# Reading a nanobody interface on an NYN domain

The binder covers a mostly helical surface of an NYN domain-containing protein from Puniceicoccales, along with a loop near the end of that chain. It is a 125-residue nanobody, numbered sequentially rather than by an antibody scheme. All structures are modeled, and every binding verdict is a prediction drawn from them, not a measurement.

Target: MTDHLLIDGYNVLHAWPELRRQMKRSVDGARDNLIETVRVIRSVDGLRITLVFDGKGDKPEVEYPGDDNGFAVLFAPAGISADALIEQIVRKAKKPERCQVISRDNLVIESIRAAGGYGYTPDDLADWVRRCEERQTRTIMNQSKSNNKLWKDSNPWDGLES

Starting binder: EVQLVESGGGLVQPGGSLRLSCAASGVTSSDNIMGWFRQAPGKGREFVATHVSTSYGSRTNYADSVKGRFTISRDNAGNSVYLQMNSLRAEDTAVYYCLFKPLITSDGGLPFFYWGQGTQVTVSS

Here is the predicted structure of the unmutated complex.
Amino acid sequence: MTDHLLIDGYNVLHAWPELRRQMKRSVDGARDNLIETVRVIRSVDGLRITLVFDGKGDKPEVEYPGDDNGFAVLFAPAGISADALIEQIVRKAKKPERCQVISRDNLVIESIRAAGGYGYTPDDLADWVRRCEERQTRTIMNQSKSNNKLWKDSNPWDGLES
Amino acid sequence: EVQLVESGGGLVQPGGSLRLSCAASGVTSSDNIMGWFRQAPGKGREFVATHVSTSYGSRTNYADSVKGRFTISRDNAGNSVYLQMNSLRAEDTAVYYCLFKPLITSDGGLPFFYWGQGTQVTVSS
């Protein structure tokens, strides 16, 4: 059973046309959109998510959007690429077979599989997000349809705070 | 492509009122979420209010810090959202951003969210 999804953030930003377009206006804005777009997997399937970007510092930095310990945004230190850091995480994991990695680089996917993990593409991630969004949208529409006064804690934007 | 334009910001004294507007263009479905976030200088982005619109009805939600003072509403066409801000306080000073997210995409694409450019609200004596 897999329980950890690791995502090469810039691979996905460049692979999804609308986010690639948004990066022209704001890289930070496109990153925020990616974070919240994949968060639905965390909400629906309960997986731990680590979203990895290249960074500039001497050491790795981590953020937890929405104060959720199960959703980390990790910035690799200078001189280490996001894909290299992801490969290290999987190779050092006690149970690499619980790891799923999203990358557009076939050599990275093959390296992850050799380590015992699973490798998938940004298109596979998009299909996964779509399935989770469909489930979440059905819940929202059912609550609106029912006119239910017990509809108390539905803020679909909870993760957009920073 | 969805584009959002905010308006209605300005300078106001404590206790005053402002009404923010956000007009969306490029909207292809009446089933969507619109809302407001704000960001004060040197601080993180903070949720303010949401309005979920579906063909079966609508729902609103508010941050605790603005409940009872702010009211979110939507025009009949559903392409504009408004934020009525009453009893304004100095801590309400921020850039207010409109957000939009579709609930249904007609082309099978992902339901990405979109930000507006922001409108400045300054509450100062």

Each variant is built on and compared with the working design, the best so far. Mutations are always in the binder and are kept only where stated.

## K101R

Binder K101, in CDR3, forms a salt bridge with target E133 and touches W157. Does K101R outperform the working design?

No, it is predicted to underperform badly, with no reliable pose. Arginine's broader head may fit poorly in this setting, despite preserving the charge.

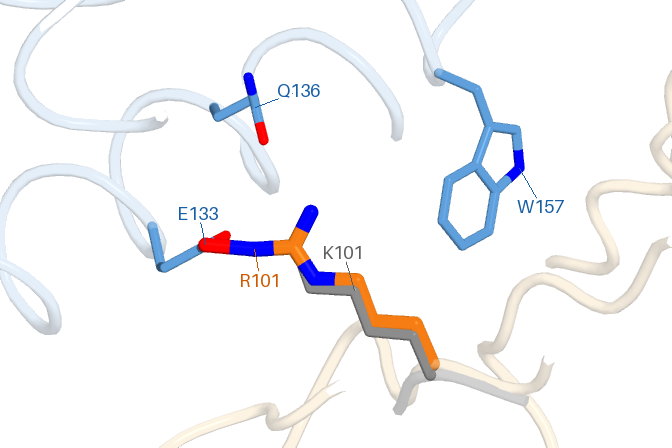
K101R near target E133, Q136 and W157, with the old side chain gray, the new orange and target residues blue. Throughout, dashed lines are the polar contacts of just the one model drawn; the text follows the consensus of the predictions, so the two can differ.

## F113K

Binder F113, in CDR3, lies against target D32, N33, E36, W157 and L160. Would swapping in F113K improve the design?

No, the prediction is a major setback, without a dependable pose. Nearby acids apparently cannot compensate for replacing the ring with lysine.

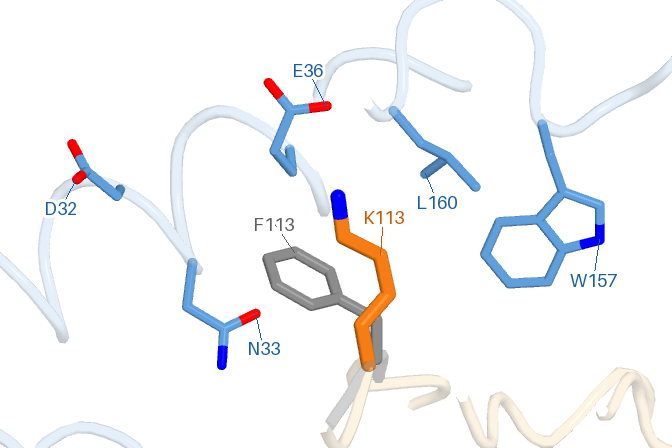
F113K with target D32, N33, E36, W157 and L160.

## R59M

Binder R59, in CDR2, rests on target W151. How does R59M rate?

Beneficial, by prediction, and it is kept. Methionine meets target I140, Q143 and S144, while binder T54 and Y56 gain hydrogen bonds. An uncharged, flexible chain probably suits this partly nonpolar helix face.

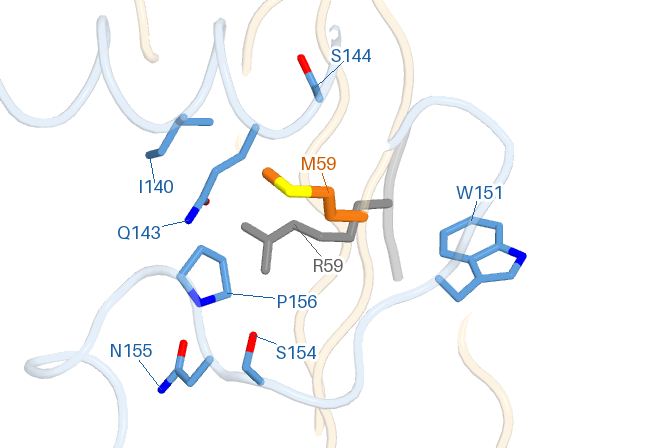
R59M with target I140, Q143, S144 and W151.

## L110F

Binder L110, in CDR3, nestles among target W16, A126, V129 and R130. What does L110F mean for engagement?

Weaker engagement is expected. The ring reaches target T37 but leaves R130, and binder F112 loses T37, suggesting crowding.

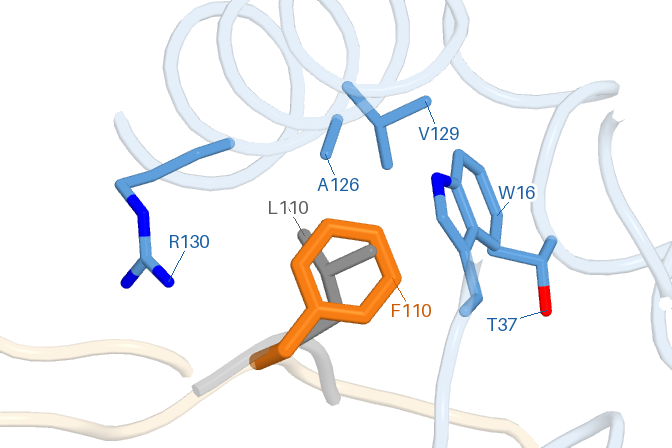
L110F with target W16, T37, A126, V129 and R130.

## L103Y

Binder L103, in CDR3, touches target I140 and hydrogen-bonds through its backbone to T137. How does L103Y affect predicted affinity?

It holds steady. The pose shifts and tyrosine meets target W151. Fresh contacts on that loop may offset those lost along the helix.

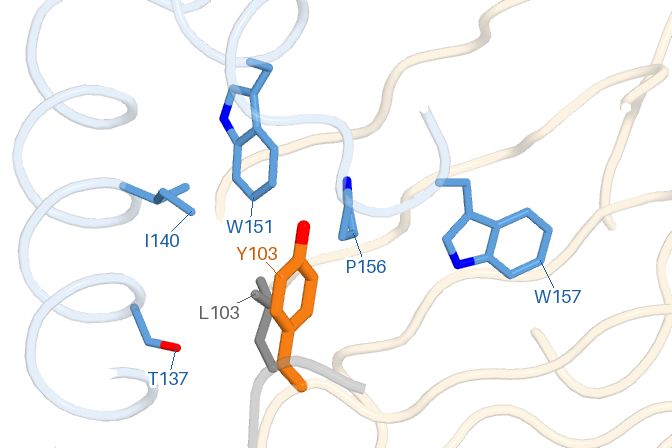
L103Y with target T137, I140 and W151.

## G109N+L110V+F113V

In CDR3, G109 has no lasting partner, L110 fills the hollow by target W16, and F113 contacts target N33 and E36. Does G109N+L110V+F113V leave binding unchanged?

No, predicted binding drops sharply, and no trustworthy pose emerges. Shrinking two hydrophobic side chains may leave gaps, though individual effects cannot be separated.

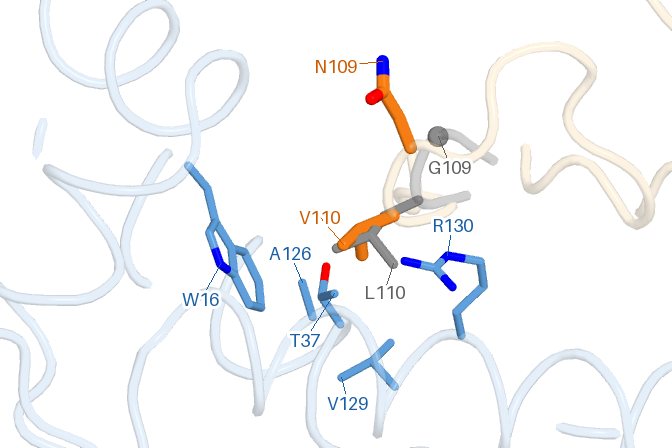
L110V and G109N with target W16, A126, V129 and R130.

## P111L

Binder P111, in CDR3, leans on target E133. Does P111L beat the working design?

Yes, by a wide predicted margin, and it joins R59M. In a shifted pose, L111 adds a backbone hydrogen bond to target E133, while binder K101 loses its salt bridge. Leucine supplies the backbone NH that proline lacks, which plausibly explains the gain.

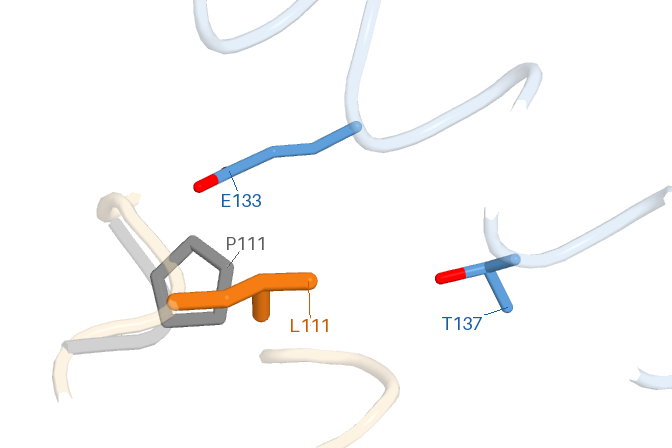
P111L with target E133 and T137.

## D107S

Binder D107, in CDR3, makes no consistent target contact. Would D107S be an improvement?

No, it is a predicted setback. Serine finds no partner either, and some packing elsewhere disappears. Local contacts do not explain this.

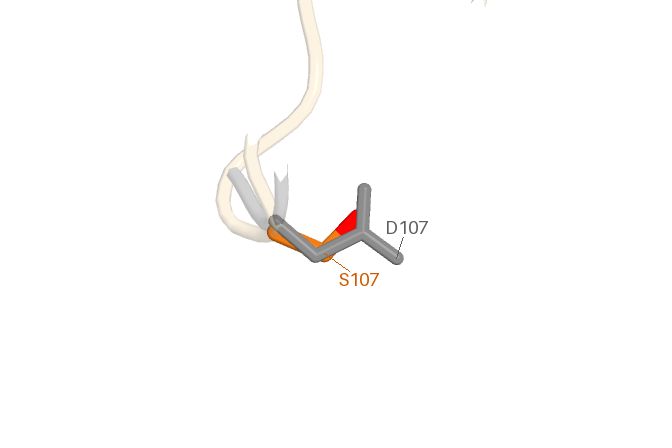
D107S, with no target residue near enough to draw.

## I33L

Binder I33, in CDR1, touches target P156 and W157. How should I33L be rated?

Neutral, the model suggests. Leucine loses both contacts, implying that they contribute little here.

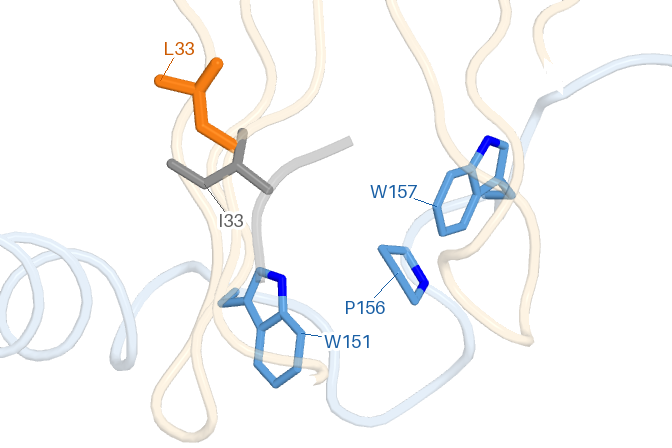
I33L with target W151, P156 and W157.

## L103F

Binder L103 still contacts target T137 and I140. What follows for engagement with L103F?

It is predicted to weaken. Phenylalanine covers target I140 and M141 but loses the backbone bond to T137, perhaps without the compensation tyrosine finds on the loop.

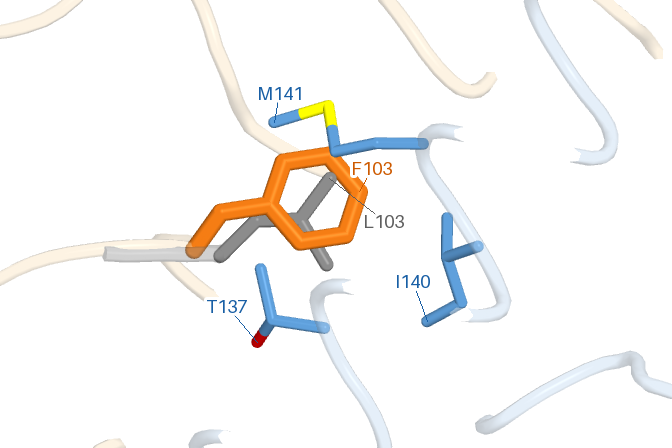
L103F with target T137, I140 and M141.

## T54S

Binder T54, in CDR2, touches target M141 and hydrogen-bonds to S144. What happens to predicted affinity with T54S?

It stays about level. Serine preserves the hydrogen bond, so threonine's methyl group seems dispensable.

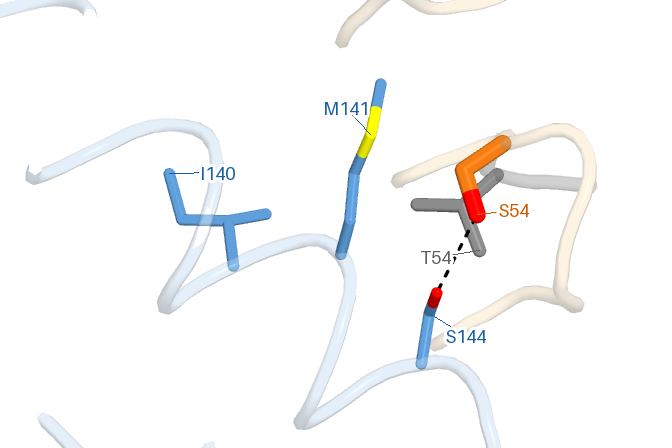
T54S with target I140, M141 and S144.

## L99F+G108R+L111V

In CDR3, L99 touches target W157 and L160, while the G108 and L111 backbones bond to target R130 and E133, respectively. Is binding unchanged by L99F+G108R+L111V?

No, computed binding falls steeply. The pose moves, F99 has no stable partner, and both backbone bonds vanish. Arginine facing target R130, or a beta-branched valine, could disturb the loop, but neither is tested alone.

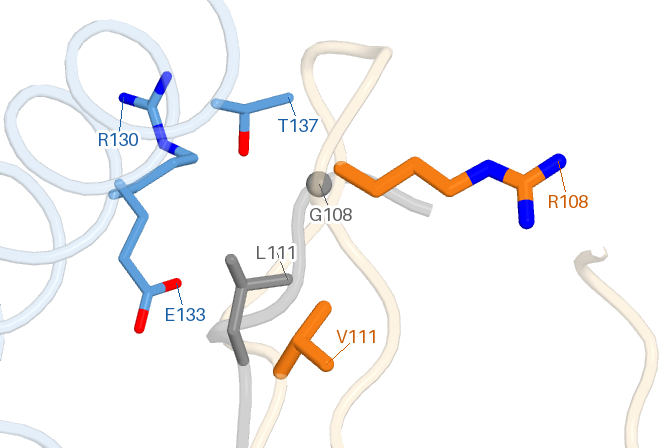
L111V and G108R with target R130, E133 and T137.

## I104V+L110F+Y114F

In CDR3, I104 grazes target T137, L110 occupies its hollow, and Y114 touches target E18. Does I104V+L110F+Y114F outperform the working design?

No, it is predicted to fare far worse. V104 only brushes target M141, F110 loses target V129 and E133, and F114 disengages. L110F probably contributes, given its earlier result alone.

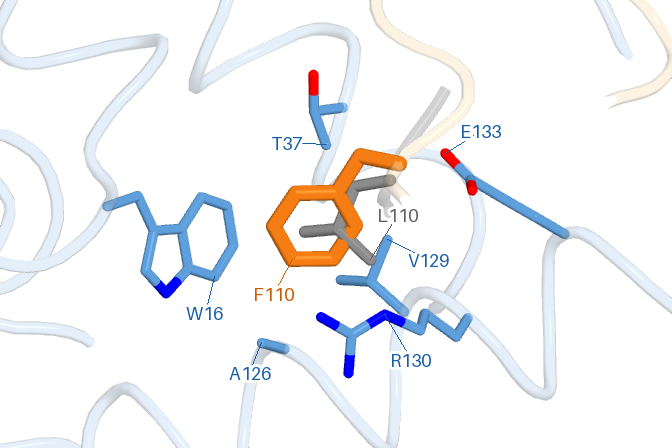
L110F with target W16, A126, V129, R130 and E133.

## F113D

Binder F113 lies between target D32, N33 and E36 and the nonpolar W157 and L160. Would switching to F113D help?

No, the modeled setback is large and the pose uncertain. Aspartate may be repelled by the acids, but lysine also fails, pointing to the lost ring.

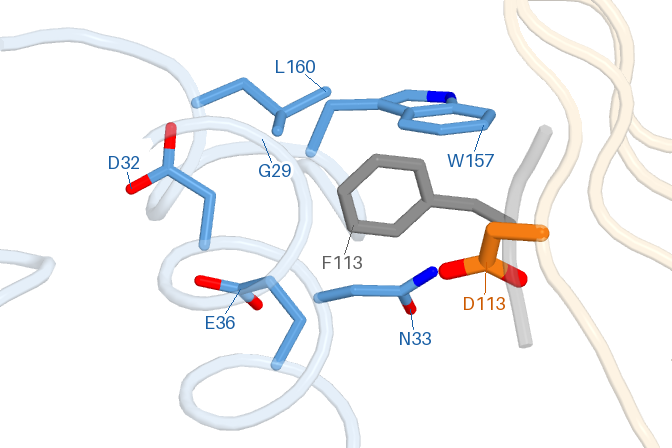
F113D overlaid on the earlier pose, with target D32, N33, E36, W157 and L160.

## D31L

Binder D31, in CDR1, rests against target M141. How does D31L rate?

Neutral, by prediction. Leucine does not hold on to that methionine, so the contact appears optional.

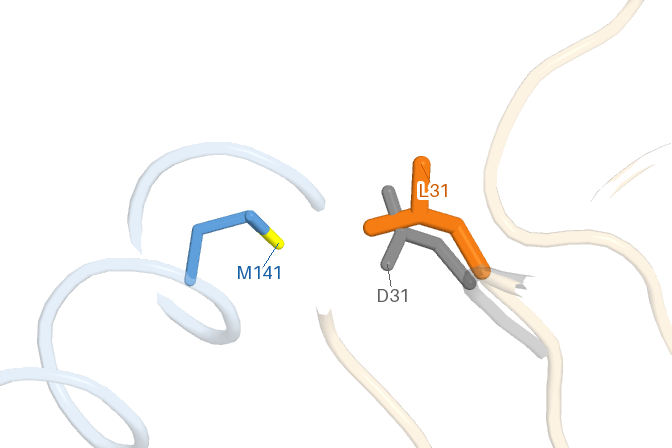
D31L with target M141.

## D31W

With binder D31 still beside target M141, what does D31W do to engagement?

Much weaker engagement is predicted, with no convincing pose. Since leucine is tolerated, tryptophan's bulk is a likelier cause than the lost charge.

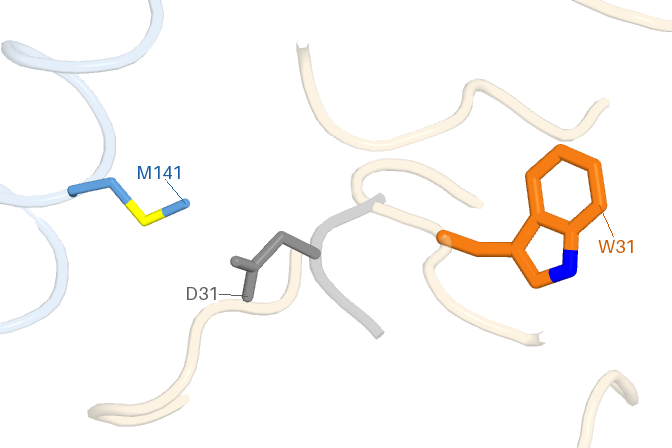
D31W overlaid on the earlier pose, with target M141.

## L110M

Binder L110 contacts target W16, A126, V129, R130 and E133. How does predicted affinity respond to L110M?

It falls. Methionine keeps these partners except E133, and several distant contacts disappear. The hollow seems to prefer leucine's particular shape.

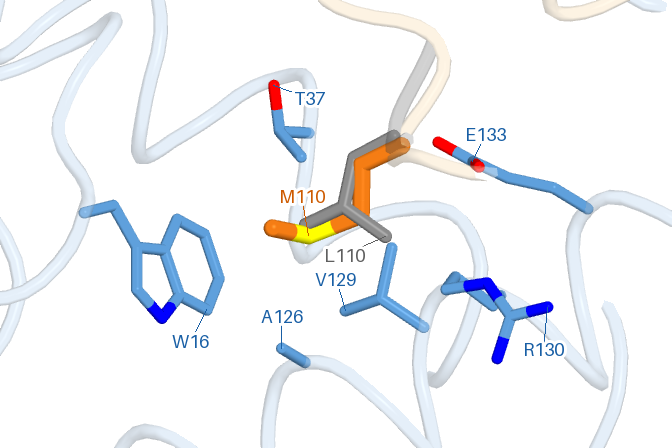
L110M with target W16, A126, V129, R130 and E133.

## L99Y+K101R+Y114T

In CDR3, L99 touches target W157 and L160, K101 also meets target W157, and Y114 rests on target E18. Does L99Y+K101R+Y114T leave binding unchanged?

No, predicted binding rises, and all three are kept. In a shifted pose, R101 hydrogen-bonds to target Q136, while Y99 and T114 lack steady partners. Binder framework residue F37 gains contact with target E36, and binder W115 bonds to the backbone of target G29. The rearrangement may accommodate the arginine that fares badly in the starting design, but no single mutation can take the credit.

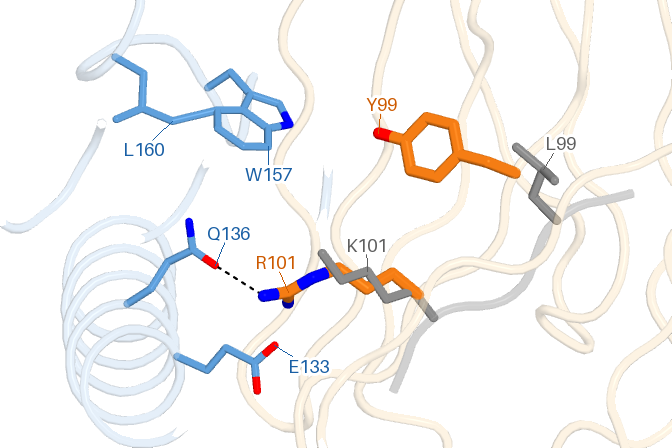
K101R and L99Y with target E133, Q136, W157 and L160.

## What does this target want from a binder?

The best design carries R59M+L99Y+K101R+P111L+Y114T and is predicted to bind far better than the start, with a confidently modeled interface.

Final binder: EVQLVESGGGLVQPGGSLRLSCAASGVTSSDNIMGWFRQAPGKGREFVATHVSTSYGSMTNYADSVKGRFTISRDNAGNSVYLQMNSLRAEDTAVYYCYFRPLITSDGGLLFFTWGQGTQVTVSS

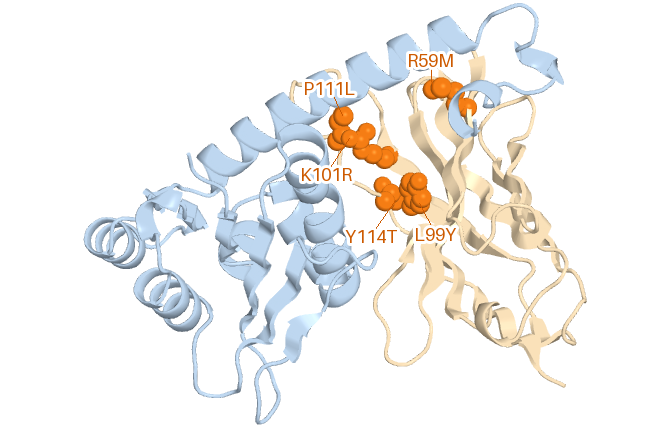
The final complex, with the target pale blue, the binder pale orange and side chains that differ from the start as orange spheres.

The predictions favor a hydrophobic CDR3 segment secured by backbone hydrogen bonds. Binder L110 fits beside target W16 and V129, binder F112 (never varied) covers target W16 and L19, and binder F113 lays its ring against target E36. The backbones of binder L103, G108, L111 and F113 bond to target T137, R130, E133 and N33, respectively, which argues for a free backbone NH at 111.

In CDR2, the predictions prefer methionine to arginine at 59 and accept either small hydroxyl side chain at 54. Arginine at 101 is supported only alongside Y99 and T114 in the later design.

The models discourage charge at 113, phenylalanine or methionine at 110, phenylalanine at 103 and tryptophan at 31. They also favor keeping D107 over serine, a reminder that a residue can matter without steadily touching the target.